# Side-chain swaps in a minibinder against a DUF1311 domain-containing protein

The binder covered a mostly helical surface on a DUF1311 domain-containing protein from Bacteroidota, where methionine, leucine and aromatic side chains lay among polar groups and beside several glutamates. All structures and outcomes were computed rather than measured, so every effect on binding should be read as a prediction.

Target sequence: MKNTLFILSLIPYFATFGQTQAEMNEEAKKAHSLADKEMTLVYKTLMSNLTTQGEKDLLLAAQRAWITYKEAHCKALAHQYEGGSMMPLIYYNCLEEMTRQRMEQLNAYGQ

Starting binder, 71 residues: SNVEEAKEELEKIVYPFFYFLKKGELPKAEEELKKAKEVAEKNPEIVTPGLVRLLEMLEKLLEKKKEKAEQ

The two are predicted to dock like this:
Amino acid sequence: MKNTLFILSLIPYFATFGQTQAEMNEEAKKAHSLADKEMTLVYKTLMSNLTTQGEKDLLLAAQRAWITYKEAHCKALAHQYEGGSMMPLIYYNCLEEMTRQRMEQLNAYGQ
Amino acid sequence: SNVEEAKEELEKIVYPFFYFLKKGELPKAEEELKKAKEVAEKNPEIVTPGLVRLLEMLEKLLEKKKEKAEQ
């Protein structure tokens, strides 16, 4: 049982986990933002190593399509929890994981 | 309704799952995932393709963390 002991003195729910649902949702959003920045650096490094405009154009097209897919996929996953606190938690954790998987794919492209 | 109650029960499980997963407390995260699967078993009316995909995502996240911890 998440303890109600602290309602009278403090915010006891925080003491049980150290975080609220709102703080966890914001943490998930920030974690995805960080992963997105890291992926962007990997993408830019790969782009800078390509030697032809044709290769660059293909990588750009692939990256744009992947971003659209990632957002659509994670929205579809989170949709049934729309209007509830879990929707952003699920959405941003999905985005972060897919973004980290994309970084692995981009690193493999350079090999 | 039963659907709403089951969704609330899942919320009380999914937040601790992510909390423990992010802290690296993997046995505790695994316990929460087991609880989420039990809620689905007890409430077949909430088992949509979306819930199945959610549970699969949680399981994959846990497996990936376990593999990293073993390195």
């Amino acid at each position: 049982m998440k303890n109600t002991l602290f309602i009278l003195s403090l915010i006891p729910y925080f003491a049980t986990f150290g975080q609220t649902q709102a703080e966890m949702n914001e943490e998930a959003k920030k974690a995805h933002s960080l992963a997105d920045k890291e992926m962007t650096l990997v993408y830019k490094t790969l782009m800078s190593n390509l030697t032809t405009q044709g290769e660059k154009d293909l990588l750009l097209a692939a990256q744009r399509a992947w971003i659209t897919y990632k957002e659509a996929h994670c929205k579809a996953l989170a949709h049934q929890y729309e209007g509830g606190s879990m929707m952003p938690l699920i959405y941003y954790n999905c985005l972060e994981e897919m973004t980290r998987q994309r970084m692995e794919q981009l690193n493999a492209y350079g090999q | 309704s039963n659907v709403e109650e089951a969704k609330e029960e899942l919320e009380k499980i999914v937040y601790p799952f992510f909390y423990f997963l992010k802290k690296g407390e993997l046995p505790k995260a695994e316990e929460e995932l087991k609880k989420a699967k039990e809620v689905a078993e007890k409430n077949p009316e909430i088992v949509t393709p979306g819930l199945v995909r959610l549970l699969e995502m949680l399981e994959k996240l846990l497996e990936k963390k376990k593999e990293k911890a073993e390195q």

The binder's first helix lay across target Phe17, Met24, Met86 and Leu89, and its third helix met target Leu77, Tyr81, Ile90 and Cys94. Each candidate was made from, and compared with, the best design so far, called the reference.

1. Swapping binder Lys12 to Gly in the first helix left the score about level. Neither residue held a steady contact with the target, which may explain the tolerance, although binder Thr48 lost its hydrogen bond to target Gln80. The starting design remained the reference.

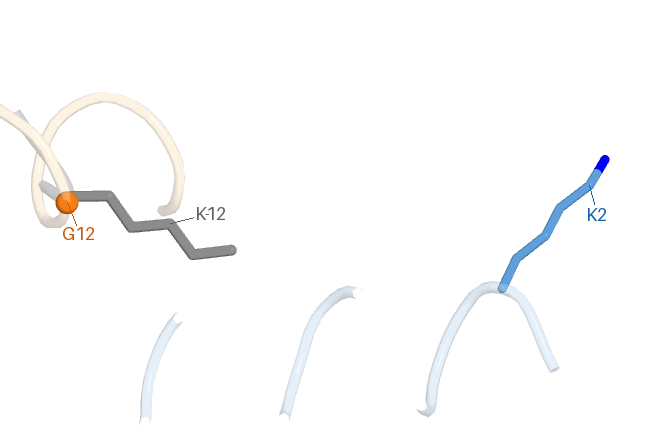
Lys12 to Gly, with the old side chain in gray, the new residue in orange and target Lys2 in blue. Here and below, any dashes link polar atoms that lie close in one sampled model; the text goes by what most predictions agree on, which may be fewer bonds.

2. Leu54 to Asn, in the binder's third helix, was far inferior by the score. Leucine had rested against target Tyr81 and Ile90, whereas the candidate could not be placed reliably on the target. A polar amide probably suited this hydrophobic patch poorly.

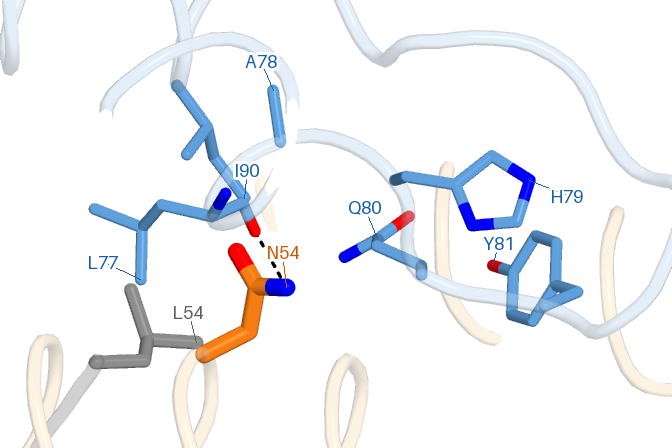
Leu54 to Asn, with target Leu77, Gln80, Tyr81 and Ile90.

3. Met57 to Phe, also in the third helix, was far superior by the score and became the reference. The ring kept methionine's contacts with target Leu77 and Cys94 and reached target Glu97, against which binder Lys64 now also packed. A broad, rigid, nonpolar side chain may have filled this site better than a flexible one.

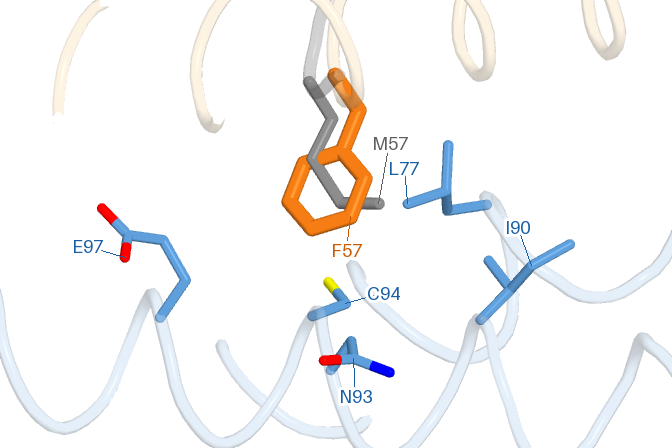
Met57 to Phe, with target Leu77, Cys94 and Glu97.

4. Changing binder Phe57 to Tyr gave a far inferior score. Tyrosine still touched target Leu77 and Cys94 and hydrogen-bonded to the backbone of target Asn93 and Cys94, but lost the contact with Glu97. Those bonds may not have repaid the cost of taking a hydroxyl out of water.

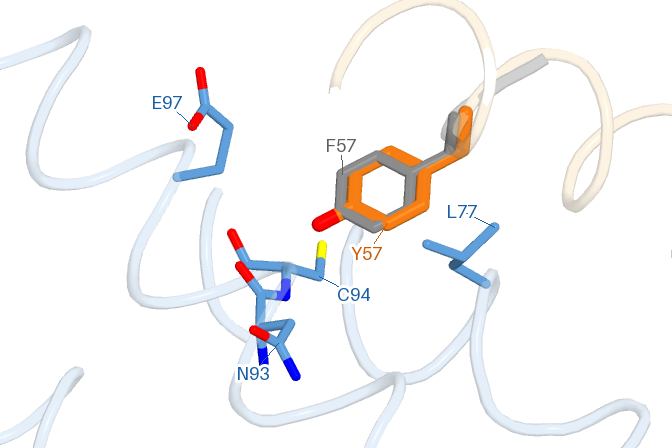
Phe57 to Tyr, with target Leu77, Asn93, Cys94 and Glu97.

5. With Pro16 to Tyr in the binder's first helix, the candidate was far inferior by the score. Proline had lain against target Tyr13 and Phe17. No dependable arrangement emerged for the new complex, so crowding by the larger ring was only a possible explanation.

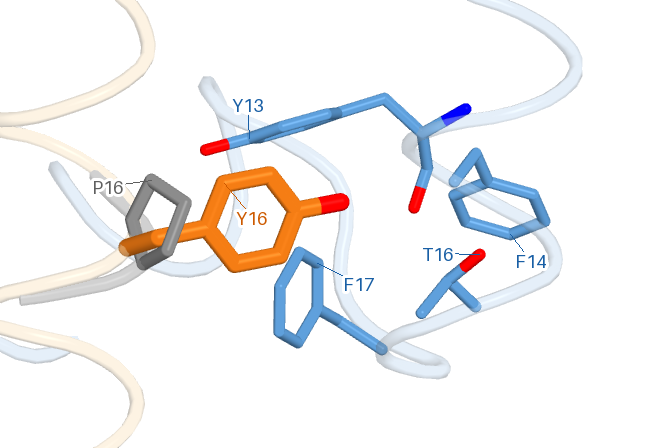
Pro16 to Tyr, laid onto the earlier design's pose, with target Tyr13, Phe14 and Phe17.

6. Pro16 to Ala proved superior by the score and joined Phe57 in the new reference. Alanine touched target Phe17 but not Tyr13, and binder Phe57 and Lys64 stopped packing against target Glu97, so the contacts did not explain the gain. Alanine may have steadied the helix by restoring the backbone NH that proline lacks, while staying small enough to fit.

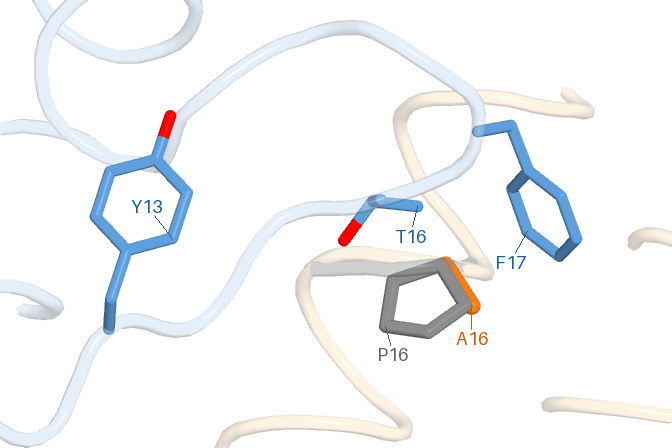
Pro16 to Ala, with target Tyr13, Thr16 and Phe17.

7. By the score, binder Phe57 to Leu was far inferior. Leucine kept the contact with target Leu77 but no longer reached Cys94, suggesting that the position needed reach as well as hydrophobicity.

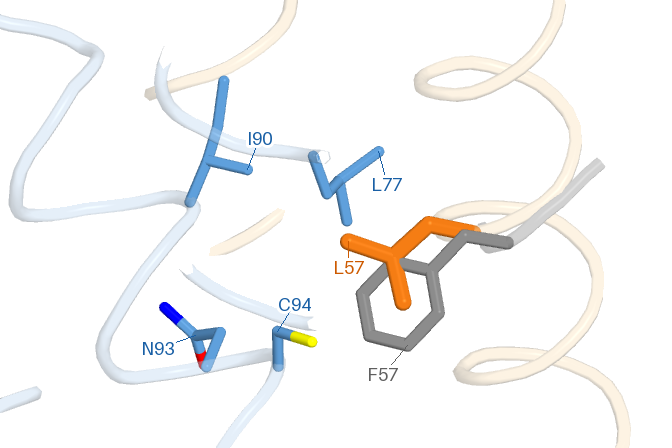
Phe57 to Leu, with target Leu77, Ile90, Asn93 and Cys94.

8. Phe57 to Tyr, now in the binder carrying Ala16, was far inferior by the score. Both rings touched target Leu77 and Cys94, but this time the hydroxyl made no hydrogen bond to the target, consistent with a polar group being costly here. Binder Arg53 gained a contact with target Gln80, while binder Lys64 lost its salt bridge to target Glu104.

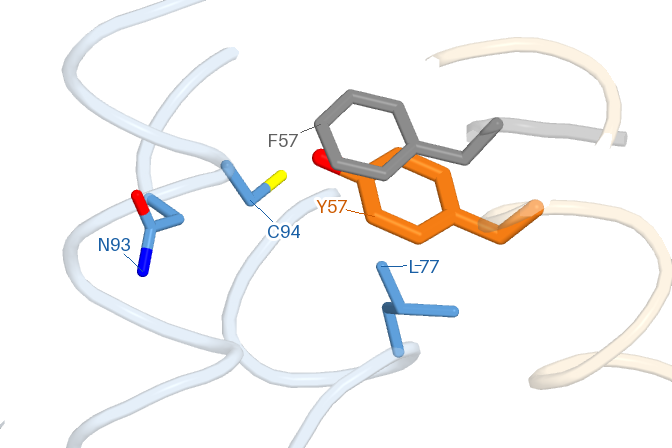
Phe57 to Tyr, with target Leu77, Asn93 and Cys94.

9. The swap of Tyr19 to Leu in the binder's first helix was inferior by the score. Leucine preserved the packing against target Phe17 and Met24, but gave up the contact with target Gln19 and the hydrogen bond to the Phe17 backbone. At this site a hydroxyl on a long aromatic side chain appeared useful.

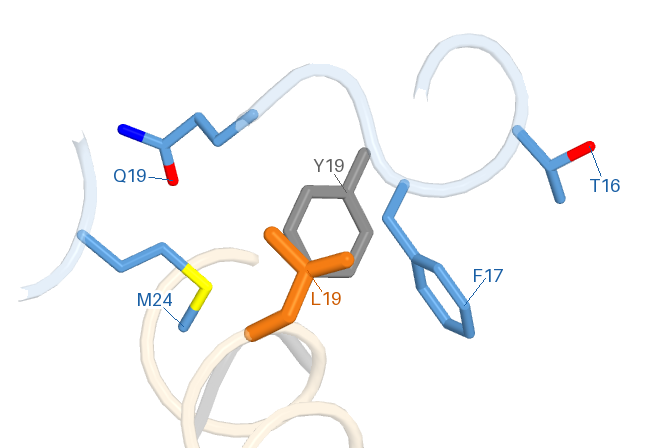
Tyr19 to Leu, with target Phe17, Gln19 and Met24.

10. Next door, binder Phe18 to Leu scored as far inferior. Both side chains touched target Leu89 and Asn93, and binder Phe57 regained its contact with target Glu97. The contacts alone did not account for the drop, though the flat ring may have covered the surface more closely.

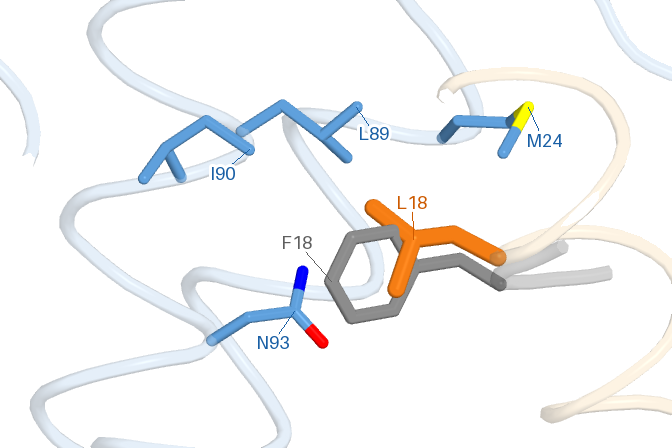
Phe18 to Leu, with target Met24, Leu89, Ile90 and Asn93.

11. Binder Leu54 to Met was about even by the score and was not carried forward. Methionine met target Tyr81 and Ile90 as leucine had, suggesting that either nonpolar chain could serve. Elsewhere, binder Phe18 reached target Ile90 and binder Phe57 reached target Asn93 and Glu97, but the salt bridge from binder Lys64 to target Glu104 disappeared.

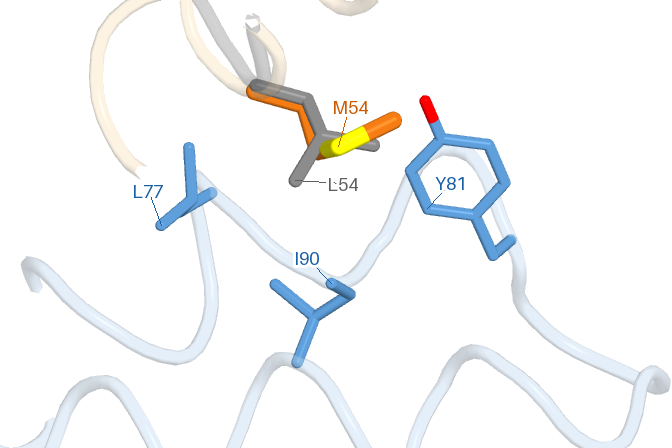
Leu54 to Met, with target Leu77, Tyr81 and Ile90.

12. Phe57 to Val made the binder far inferior by the score. Like leucine, valine touched target Leu77 but missed Cys94, and a new contact between binder Arg53 and Leu77 did not compensate. Valine was probably too short, and its branching near the backbone also tends to disfavor helices.

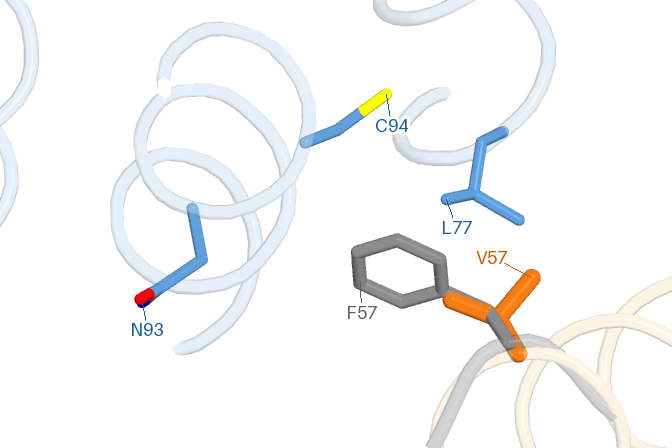
Phe57 to Val, with target Leu77, Asn93 and Cys94.

13. Tyr15 to Lys, in the binder's first helix, produced a far inferior score. Tyrosine had nestled among target Gln21, Met24, Asn25, Ser85, Met86 and Leu89, hydrogen-bonding to Asn25 and the Ser85 backbone. Lysine touched only Gln21, to which it hydrogen-bonded, and Met86. Binder Glu11 and Lys22 also lost their respective hydrogen bonds to target Ser85 and Asn93, suggesting that the ring had helped seat its neighbors.

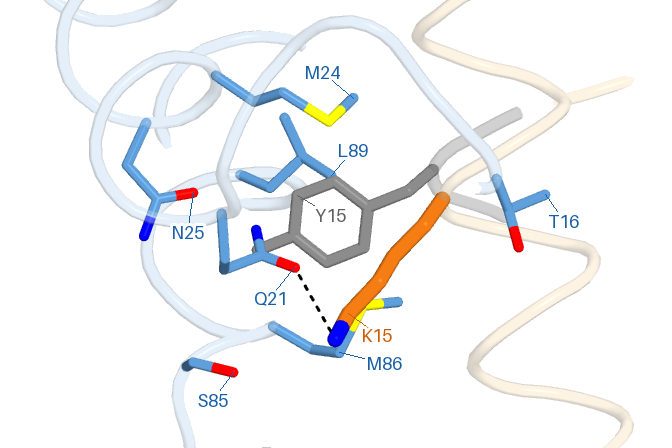
Tyr15 to Lys, with target Gln21, Met24, Asn25, Ser85, Met86 and Leu89.

14. The candidate with Tyr15 to Glu was far inferior by the score. In place of tyrosine's network, glutamate touched target Met24 and hydrogen-bonded to Ser85, and the binder shifted. Its Lys7 and Leu10 found new contacts, but its Phe18 left target Leu89 and Asn93, and its Tyr19 lost the bond to target Phe17. Neither charged residue seemed able to replace the ring's packing.

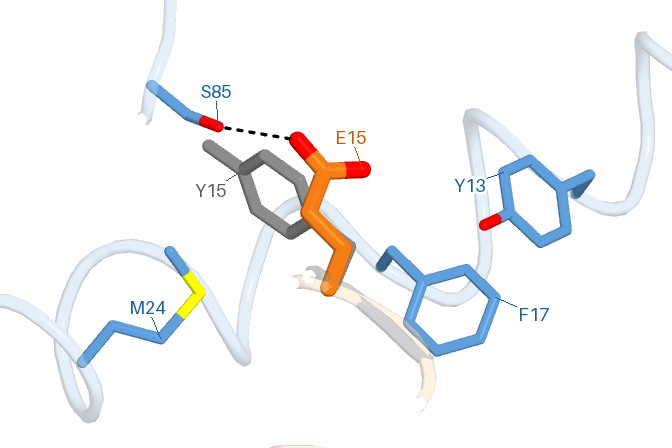
Tyr15 to Glu, with the old binder laid onto the new pose beside target Tyr13, Phe17, Met24 and Ser85.

15. Shortening Glu11 to Asp in the binder's first helix led to a far inferior score. Glutamate had hydrogen-bonded to target Gln21 and Ser85 and lain against Met86, whereas aspartate only grazed target Tyr81 and Met86. Binder Tyr15 also lost its hold on target Asn25. Since the charge was unchanged, the missing length was the likely cause.

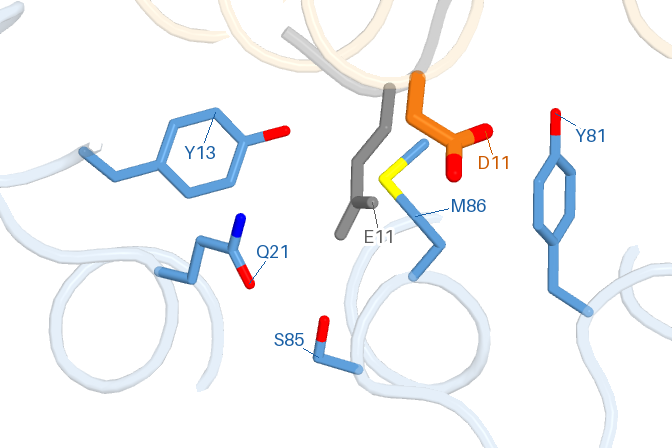
Glu11 to Asp, with target Gln21, Tyr81, Ser85 and Met86.

16. Binder Leu54 to Pro came out far inferior by the score. Proline kept the contact with target Tyr81 but traded Ile90 for Leu77, and binder Lys64 lost its salt bridge to target Glu104. The short ring may have both left the patch underfilled and strained the third helix.

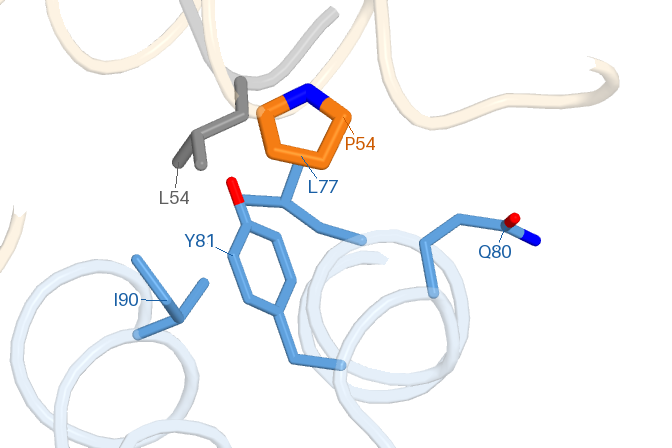
Leu54 to Pro, with target Leu77, Gln80, Tyr81 and Ile90.

The best design was candidate 6, which carried Met57 to Phe and Pro16 to Ala. It was far superior to the start by the score, and its interface was predicted with confidence.

Final binder: SNVEEAKEELEKIVYAFFYFLKKGELPKAEEELKKAKEVAEKNPEIVTPGLVRLLEFLEKLLEKKKEKAEQ

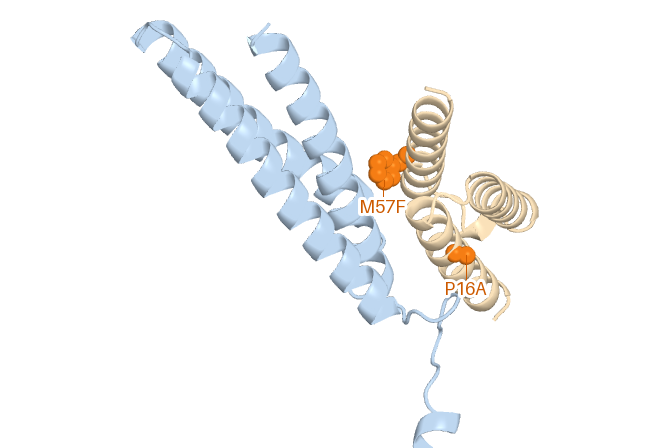
The final complex, with the target in pale blue, the binder in pale orange and the side chains of binder Ala16 and Phe57 as orange spheres.

On the binder's first helix, the predictions favored a cluster of aromatic residues: Tyr15 bridging target Asn25 and Ser85, Phe18 against target Leu89 and Asn93, and Tyr19 bonded to the backbone of target Phe17. They also favored the reach of glutamate at position 11 and a small, helix-friendly alanine at 16. On the third helix, they favored leucine or methionine at 54, against target Tyr81 and Ile90, and phenylalanine at 57, spanning target Leu77 and Cys94. Binder Lys22 and Lys64 formed modeled salt bridges with target glutamates, although neither was swapped.

The choices to avoid, by these predictions, were aspartate at binder position 11, a charge at 15, a bulky ring at 16, leucine at 18 or 19, asparagine or proline at 54, and either a smaller side chain or an added hydroxyl at 57.